# A nanobody against an Erwiniaceae pentapeptide repeat protein

An aspartate sat among the loops of this site, met by a lysine, a threonine and a leucine from the starting binder. It belonged to the target, a pentapeptide repeat-containing protein from Erwiniaceae, and the binder was a 116-residue nanobody. All structures and binding effects described here were computed, not measured.

Target sequence: MTQSLLDITLRDHKCWLRTQGKQGKRADFSFMKLEGASLCHADLRGAVLIGADLNDTDFSGADLRGAILTFASLKNACFADADLRQSNLQGANMTHAYLATALLDGADMKGMRTEGAKLPGKVVKREVCITVIGITLSKR

Starting nanobody: QVQLVESGGGLVRTGGSLRLSCAASGSISRNYLAKWYRQAPGLQREWIATINRKGKASYASSVEGRFTGSRENEETVYLYLNNLEPEDTAVYYCEVRDMDRDETYWGQGTQVTVSS

Modelled complex:
Amino acid sequence: MTQSLLDITLRDHKCWLRTQGKQGKRADFSFMKLEGASLCHADLRGAVLIGADLNDTDFSGADLRGAILTFASLKNACFADADLRQSNLQGANMTHAYLATALLDGADMKGMRTEGAKLPGKVVKREVCITVIGITLSKR
Amino acid sequence: QVQLVESGGGLVRTGGSLRLSCAASGSISRNYLAKWYRQAPGLQREWIATINRKGKASYASSVEGRFTGSRENEETVYLYLNNLEPEDTAVYYCEVRDMDRDETYWGQGTQVTVSS
Repeated sequence: MTQSLLDITLRDHKCWLRTQGKQGKRADFSFMKLEGASLCHADLRGAVLIGADLNDTDFSGADLRGAILTFASLKNACFADADLRQSNLQGANMTHAYLATALLDGADMKGMRTEGAKLPGKVVKREVCITVIGITLSKR
Repeated sequence: QVQLVESGGGLVRTGGSLRLSCAASGSISRNYLAKWYRQAPGLQREWIATINRKGKASYASSVEGRFTGSRENEETVYLYLNNLEPEDTAVYYCEVRDMDRDETYWGQGTQVTVSS
């Protein structure tokens, strides 16, 4: 998918957002192959990305509030300064993803894979309470 | 305290070409994301290109086919500007996010001016 086709889809989505669903078309990238695409600074609120291949995708500064990313492949994706609050990330593969500066409040992360990911401190606290992530423990 | 320095801007006629570079003053990890932005007077800053950790570039539709981004080693990022038009006149900025060190660097910008 070219950047021009992405821009058309996002323009229709913006209209959909502005008119509360009366006009335009909600962005739906479900099961699409978008590896290495750039969606930085995109308004993707409520967008549907179920099962999409989004490996190595640039989401920097994107607004993904309420987006549906269920089962998406997001390996090595960059979410620097992205807003993922209230998004659905169930079963998403975030292996090696950069999320350190992302907003995740209210996101549904059930079953999300995070091996090697850089997570915000708030999300890491849940994992740290169960396991000591990123800290080498001395055997004593 | 890594500093990015953009260079290669200047005055060029319509249809001309420039090569912009963005060099780091210090060590950056190989796992970085580089981006180019531009800002024309009175307008909002516009994203124009991303070069990912594998060196693959993607472009805004406004410059696709005319601009080429690349990265050389861990310290220098390029943007080749071809077939320039007066609407390409702007200050061009690079951004580098070092994803291993969790740091973001910006340059101070380089002016590109395209005359008719």

Residues are numbered sequentially along each chain, without an antibody numbering scheme. Binder Leu33, Lys35 and Thr50 surrounded that aspartate, target Asp58. The binder's second binding loop, CDR2, paired Arg53 and Lys54 with target Asp56, while CDR3 lay across target Cys78 and Tyr98. Each mutant was made from, and compared with, the best design so far, called the baseline.

## CDR3 and target Tyr98

The first mutant changed binder arginine 97 to isoleucine and methionine 99 to lysine, which together were predicted to tighten binding. Arg97 had formed a salt bridge with target Asp81 and a hydrogen bond with target Tyr98. Ile97 gave these up and rested against target Cys78 and Tyr98. Lys99 kept the methionine's packing and added a hydrogen bond to the backbone of target Asn76, while binder Lys35 gained contact with target Cys40.

A branched hydrocarbon plausibly suited the cysteine and aromatic ring, although neither change was tested alone. Both entered the baseline.

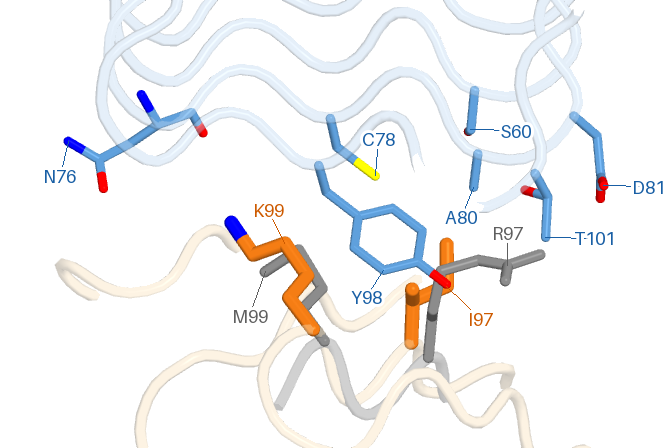
Arginine 97 to isoleucine and methionine 99 to lysine near target Asn76, Cys78, Asp81 and Tyr98, with old side chains gray, new ones orange and target residues blue. Dashes in these pictures mark polar contacts in a single prediction; the text goes by what most predictions agree on, which may be fewer bonds.

Changing binder aspartate 100 to leucine and aspartate 102 to alanine made the modelled nanobody less sticky toward the target. Leu100 retained the hydrogen bond to target Lys118, which ran through the binder's backbone. Ala102 still touched target Tyr98 but could not hydrogen-bond to it. The cost may have come from shrinking residue 102 or from removing a negative charge near the lysine. The baseline stood.

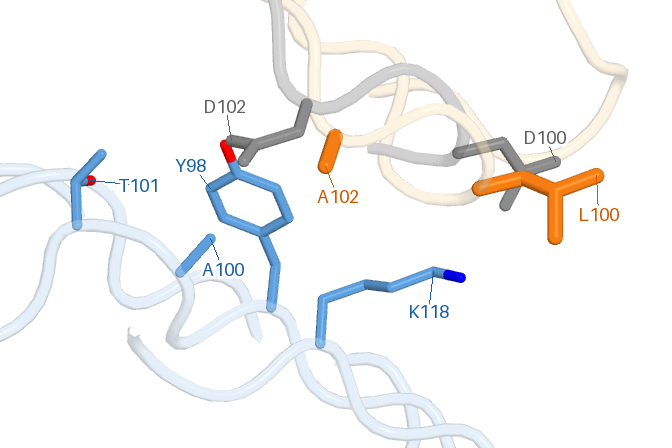
Aspartate 100 to leucine and aspartate 102 to alanine, beside target Tyr98 and Lys118.

With aspartate 102 changed to valine alone, the binder showed improved predicted binding. Valine also gave up the hydrogen bond to target Tyr98, but it lay against both that ring and target Lys118. Its wider nonpolar contact apparently outweighed the losses, which included binder Lys99 touching target Cys78 and the backbone bond from binder Asp100 to target Lys118. Val102 was carried forward.

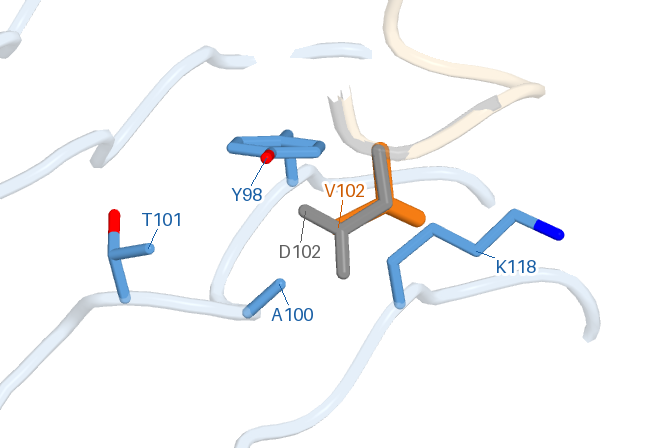
Aspartate 102 to valine, with target Tyr98 and Lys118.

## Around target Gly36, Asp56 and Asn76

Asparagine 52 to threonine, in CDR2, rendered the nanobody a less potent binder in the prediction. Both side chains only grazed target Gly36 and Asp56, so the contacts did not explain the decline. Asn52 stayed.

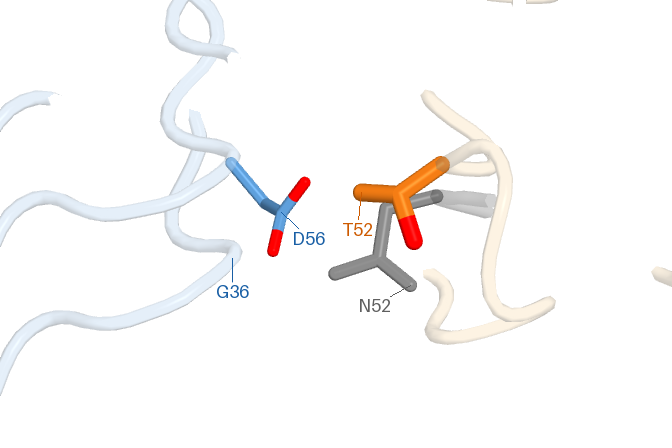
Asparagine 52 to threonine, near target Gly36 and Asp56.

Binder lysine 99 to leucine appeared to matter little for computed binding. Leucine remained against target Tyr98 but lacked the lysine's hydrogen bond to the backbone of target Asn76, and binder Lys56 lost contact with target Gly36. The hydrogen bond may have been worth little, as often happens where water competes for the same partners. The baseline kept Lys99.

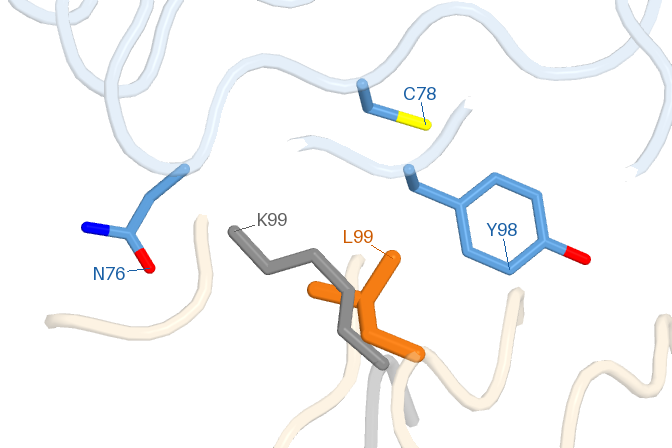
Lysine 99 to leucine, with target Asn76, Cys78 and Tyr98.

## The central face and its borders

Introduced together, binder lysine 35 to asparagine and glutamate 95 to arginine were predicted to loosen binding greatly. Lys35 in CDR1 had made a salt bridge to target Asp58, hydrogen-bonded to target Ser60 and leaned on target Cys40. The shorter, neutral asparagine held no lasting contact. Arg95 in CDR3 gained a salt bridge to target Asp81, but binder Trp47, Arg53 and Ser61 lost contacts with target Gln3, Asn76 and Asp7, respectively. The new ion pair seemed a poor exchange, and both changes were dropped.

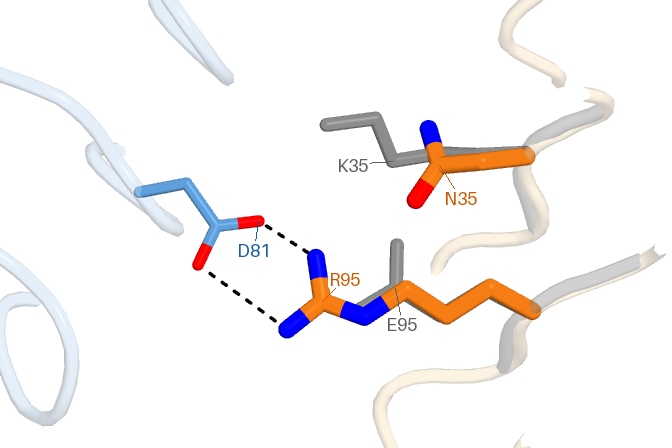
Lysine 35 to asparagine and glutamate 95 to arginine, with target Asp81 and the old binder laid onto the new pose.

Once serine 58 became histidine and glutamate 95 became aspartate, the binder was expected to grip far more loosely. Ser58 in CDR2 had only brushed target residues 36 to 38, whereas histidine pressed against target Gly36 and bonded to its backbone. Binder Lys56 lost its own hold on target Gly36 and the Glu35 backbone, perhaps crowded out by the ring, and binder Lys35 left target Cys40. Neither acid at position 95 made steady contact, though an indirect effect remained possible. Neither change was kept.

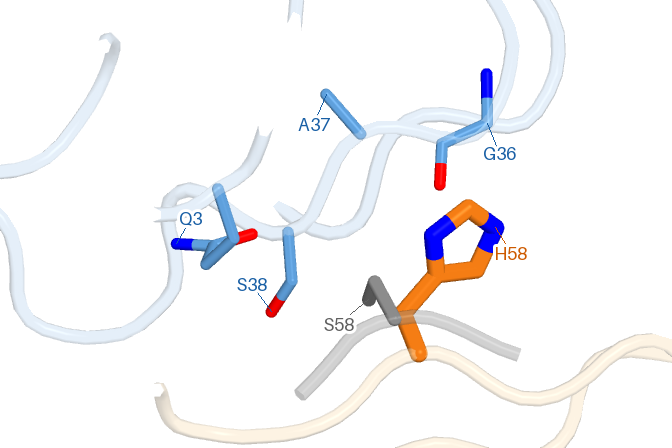
Serine 58 to histidine, beside target Gly36, Ala37 and Ser38.

Changing binder glutamate 95 to glutamine and lysine 99 back to methionine tightened predicted binding. Methionine traded the bond to the backbone of target Asn76 for renewed contact with target Cys78, while staying on target Tyr98. Gln95, like the glutamate, had no steady partner. The flexible, nonpolar methionine may have fitted better, or neutralizing residue 95 may have eased the approach to an acidic surface. Both changes joined the baseline.

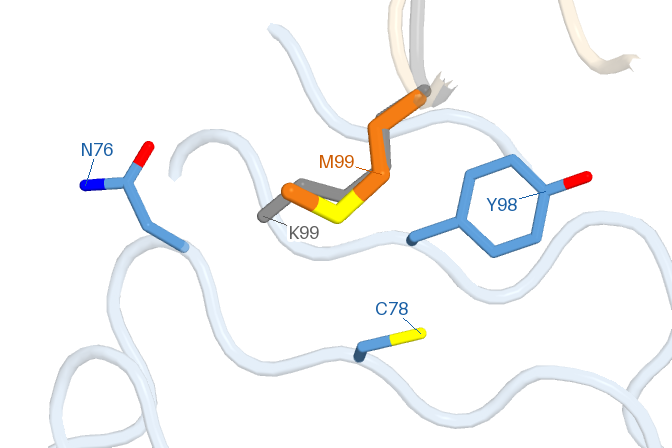
Lysine 99 to methionine, with target Asn76, Cys78 and Tyr98.

## The neighborhood of target Asp58 and Cys78

Lysine 35 to arginine, paired with aspartate 98 to serine, left the modelled binder much less sticky. Arginine preserved the salt bridge to target Asp58 and the hydrogen bond to target Ser60, but not the packing against target Cys40. The nanobody shifted, and its Ser61 and Ile97 lost contacts with target Asp7 and Ala80, respectively. Binder residue 98 hardly reached target Tyr98 in either form. Charge alone may therefore have been insufficient at position 35, although the second change could have contributed. The mutant was set aside.

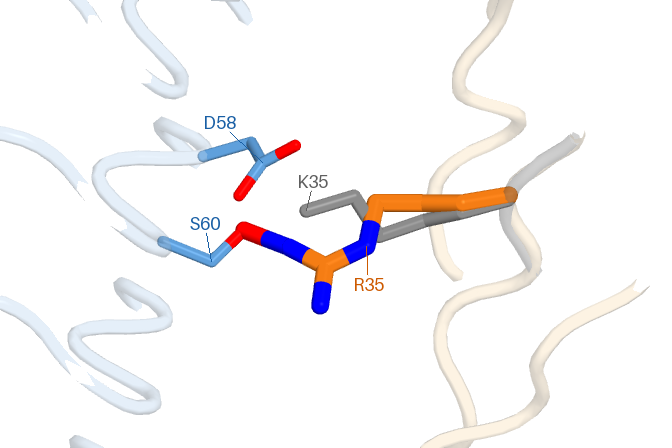
Lysine 35 to arginine at target Asp58 and Ser60, with the old binder laid onto the new pose.

Carrying threonine 50 to serine and aspartate 100 to glutamate, the binder was essentially unchanged in predicted binding. Ser50 in CDR2 kept the hydrogen bond to target Asp58 but, lacking threonine's methyl group, no longer packed against it. The longer Glu100 formed a salt bridge with target Lys118, which Asp100 had scarcely reached. A loss and a gain may have cancelled, or both may have been negligible. The baseline remained as it was.

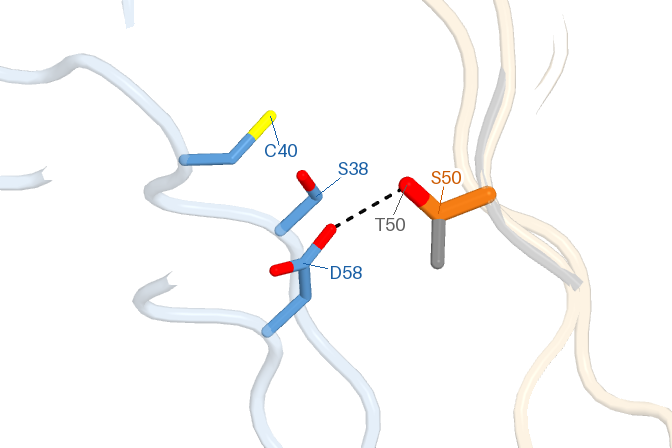
Threonine 50 to serine, with target Ser38, Cys40 and Asp58.

Threonine 50 to arginine and arginine 53 to glutamine rendered the binder far less potent in the computation. Arg50 touched target Ser38 and Asp58, but hydrogen-bonded to the backbone of target Gly36 instead of the aspartate. Gln53 bonded to the backbone of target Asn76 and gave up the salt bridge to target Asp56. Binder Lys54 also lost its salt bridge to target Glu35. Weaker pairing with these acids was a likely cause, and neither change was retained.

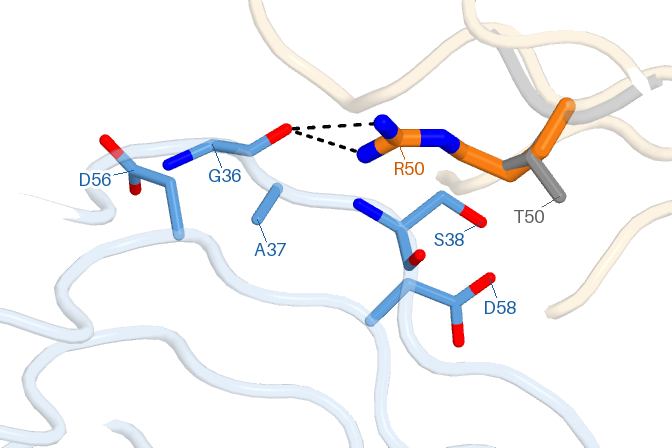
Threonine 50 to arginine near target Gly36, Ser38 and Asp58, with the old binder laid onto the new pose.

Binder threonine 50 to leucine, made alone, appeared severely detrimental to predicted binding. Leucine lay against target Ser38 and Asp58, placing hydrocarbon where the carboxylate had enjoyed a hydroxyl partner. Binder Lys35 also lost its contact with target Cys40, binder Arg53 its hydrogen bond to target Asn76, and binder Lys54 its salt bridge to target Glu35. Both the extra bulk and the missing hydroxyl probably mattered. Thr50 stayed.

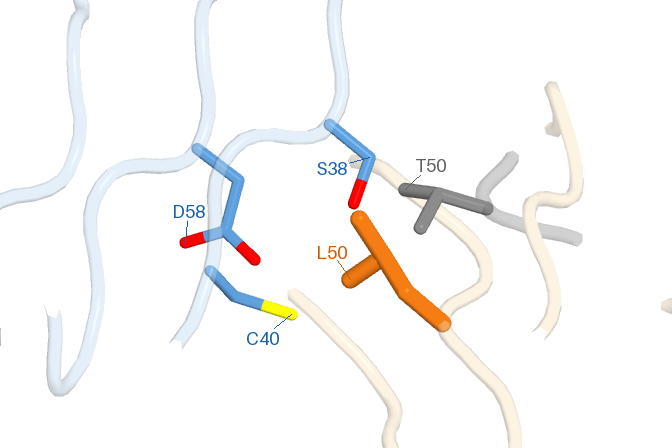
Threonine 50 to leucine, with target Ser38, Cys40 and Asp58.

Built into the baseline's CDR3, isoleucine 97 to leucine sharply loosened computed binding. Isoleucine had spanned target Cys78, Ala80 and Tyr98, whereas leucine reached only the tyrosine, and binder Lys35 slipped off target Cys40. Because these side chains are isomers, the result pointed to shape: moving the branch one carbon outward seemed to spoil the fit. Ile97 was retained.

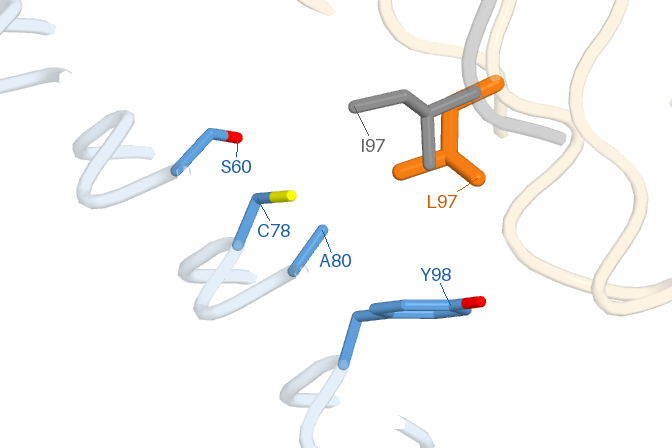
Isoleucine 97 to leucine, with target Cys78, Ala80 and Tyr98.

With threonine 50 changed to asparagine, the binder was expected to hold the target more loosely. Asn50 still hydrogen-bonded to target Asp58, added a bond to target Ser60 and touched target Cys40. However, the nanobody moved. Its Lys35 and Trp47 gained contacts with target His41, but its Leu33 came away from target Asp58 and Cys78, and its Lys35 from target Cys40. The extra hydrogen bonding apparently did not repay the lost packing, and the baseline stood.

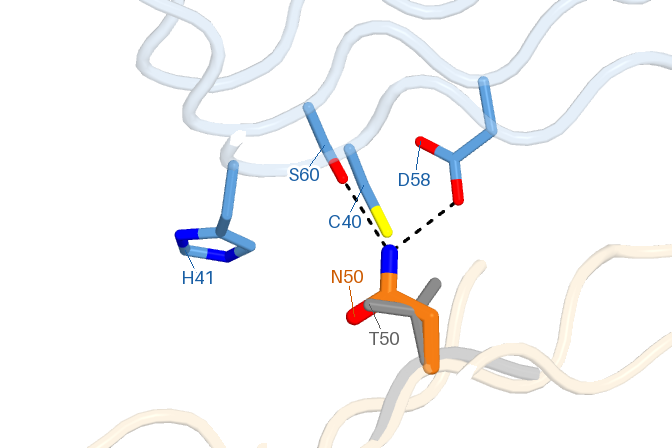
Threonine 50 to asparagine near target Cys40, His41, Asp58 and Ser60, with the old binder laid onto the new pose.

## The CDR2 and CDR3 flanks

Binder lysine 56 to tyrosine, combined with aspartate 100 to glutamate, weakened predicted binding. Lys56 had bonded to the backbone of target Glu35 and rested on target Gly36, while tyrosine found no stable partner. Glu100 again paired with target Lys118, and binder Ile97 lost target Ala80. Since Glu100 had earlier appeared in a neutral mutant, losing the flexible lysine was the likelier cause. Both changes were discarded.

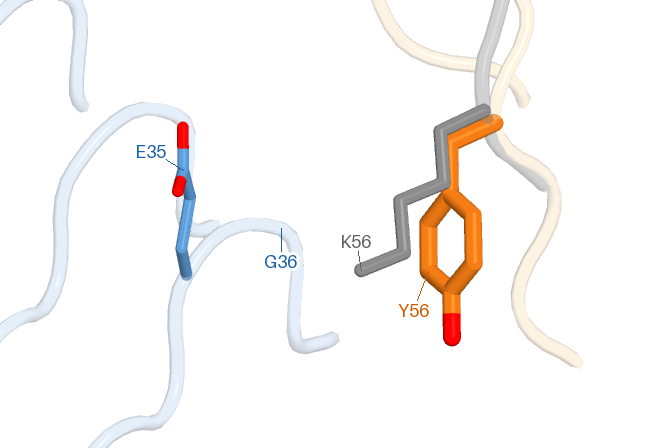
Lysine 56 to tyrosine, beside target Glu35 and Gly36.

Tyrosine 59 to phenylalanine and isoleucine 97 to valine made the modelled binder less sticky. Residue 59 in CDR2 only skimmed target Gln3, with or without its hydroxyl. Val97 kept target Tyr98 but lost target Cys78 and Ala80, and binder Lys35 again left target Cys40. Valine was probably too short for this patch, though its effect was not isolated. Neither change was adopted.

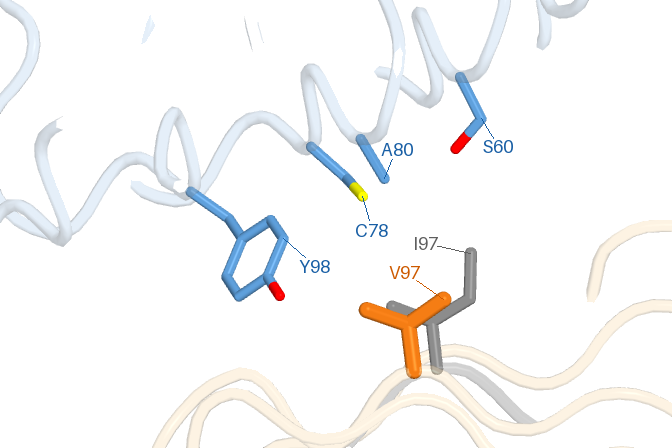
Isoleucine 97 to valine, with target Cys78, Ala80 and Tyr98.

## The whole interface

The best design overall came from the eighth mutant and was predicted to bind far better than the starting nanobody. Its net changes all lay in CDR3: glutamate 95 to glutamine, arginine 97 to isoleucine and aspartate 102 to valine.

Final nanobody: QVQLVESGGGLVRTGGSLRLSCAASGSISRNYLAKWYRQAPGLQREWIATINRKGKASYASSVEGRFTGSRENEETVYLYLNNLEPEDTAVYYCQVIDMDRVETYWGQGTQVTVSS

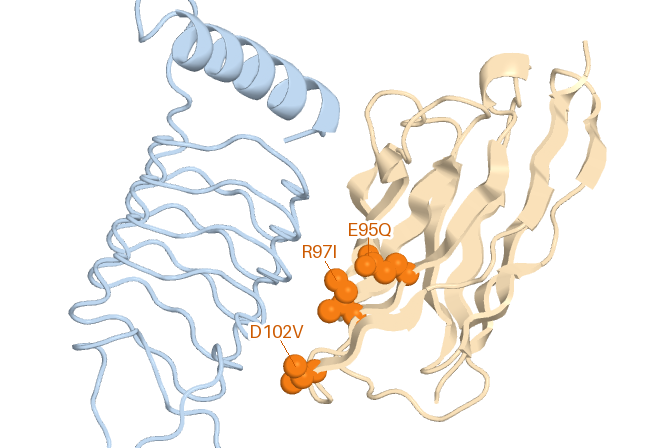
The final complex, with the target pale blue, the binder pale orange and side chains that differ from the start shown as orange spheres.

Around target Asp58, the predictions favored lysine at binder position 35 and a small hydroxyl side chain at 50, with binder Leu33 packed alongside. They also favored keeping CDR2 basic, with Arg53, Lys54 and Lys56 facing the region of target Glu35 and Asp56. The binder's framework residues Tyr37, Trp47 and Ser61 supplied further contacts but were never varied.

Across target Cys78, Ala80 and Tyr98, the predictions favored a nonpolar CDR3 surface: isoleucine specifically at 97, valine at 102, and methionine at the more tolerant 99, accompanied by neutral Gln95. They disfavored larger side chains at binder position 50, mutants that shortened or rebranched Ile97 or replaced Lys35, and new polar contacts that came at the expense of the existing fit around target Asp58.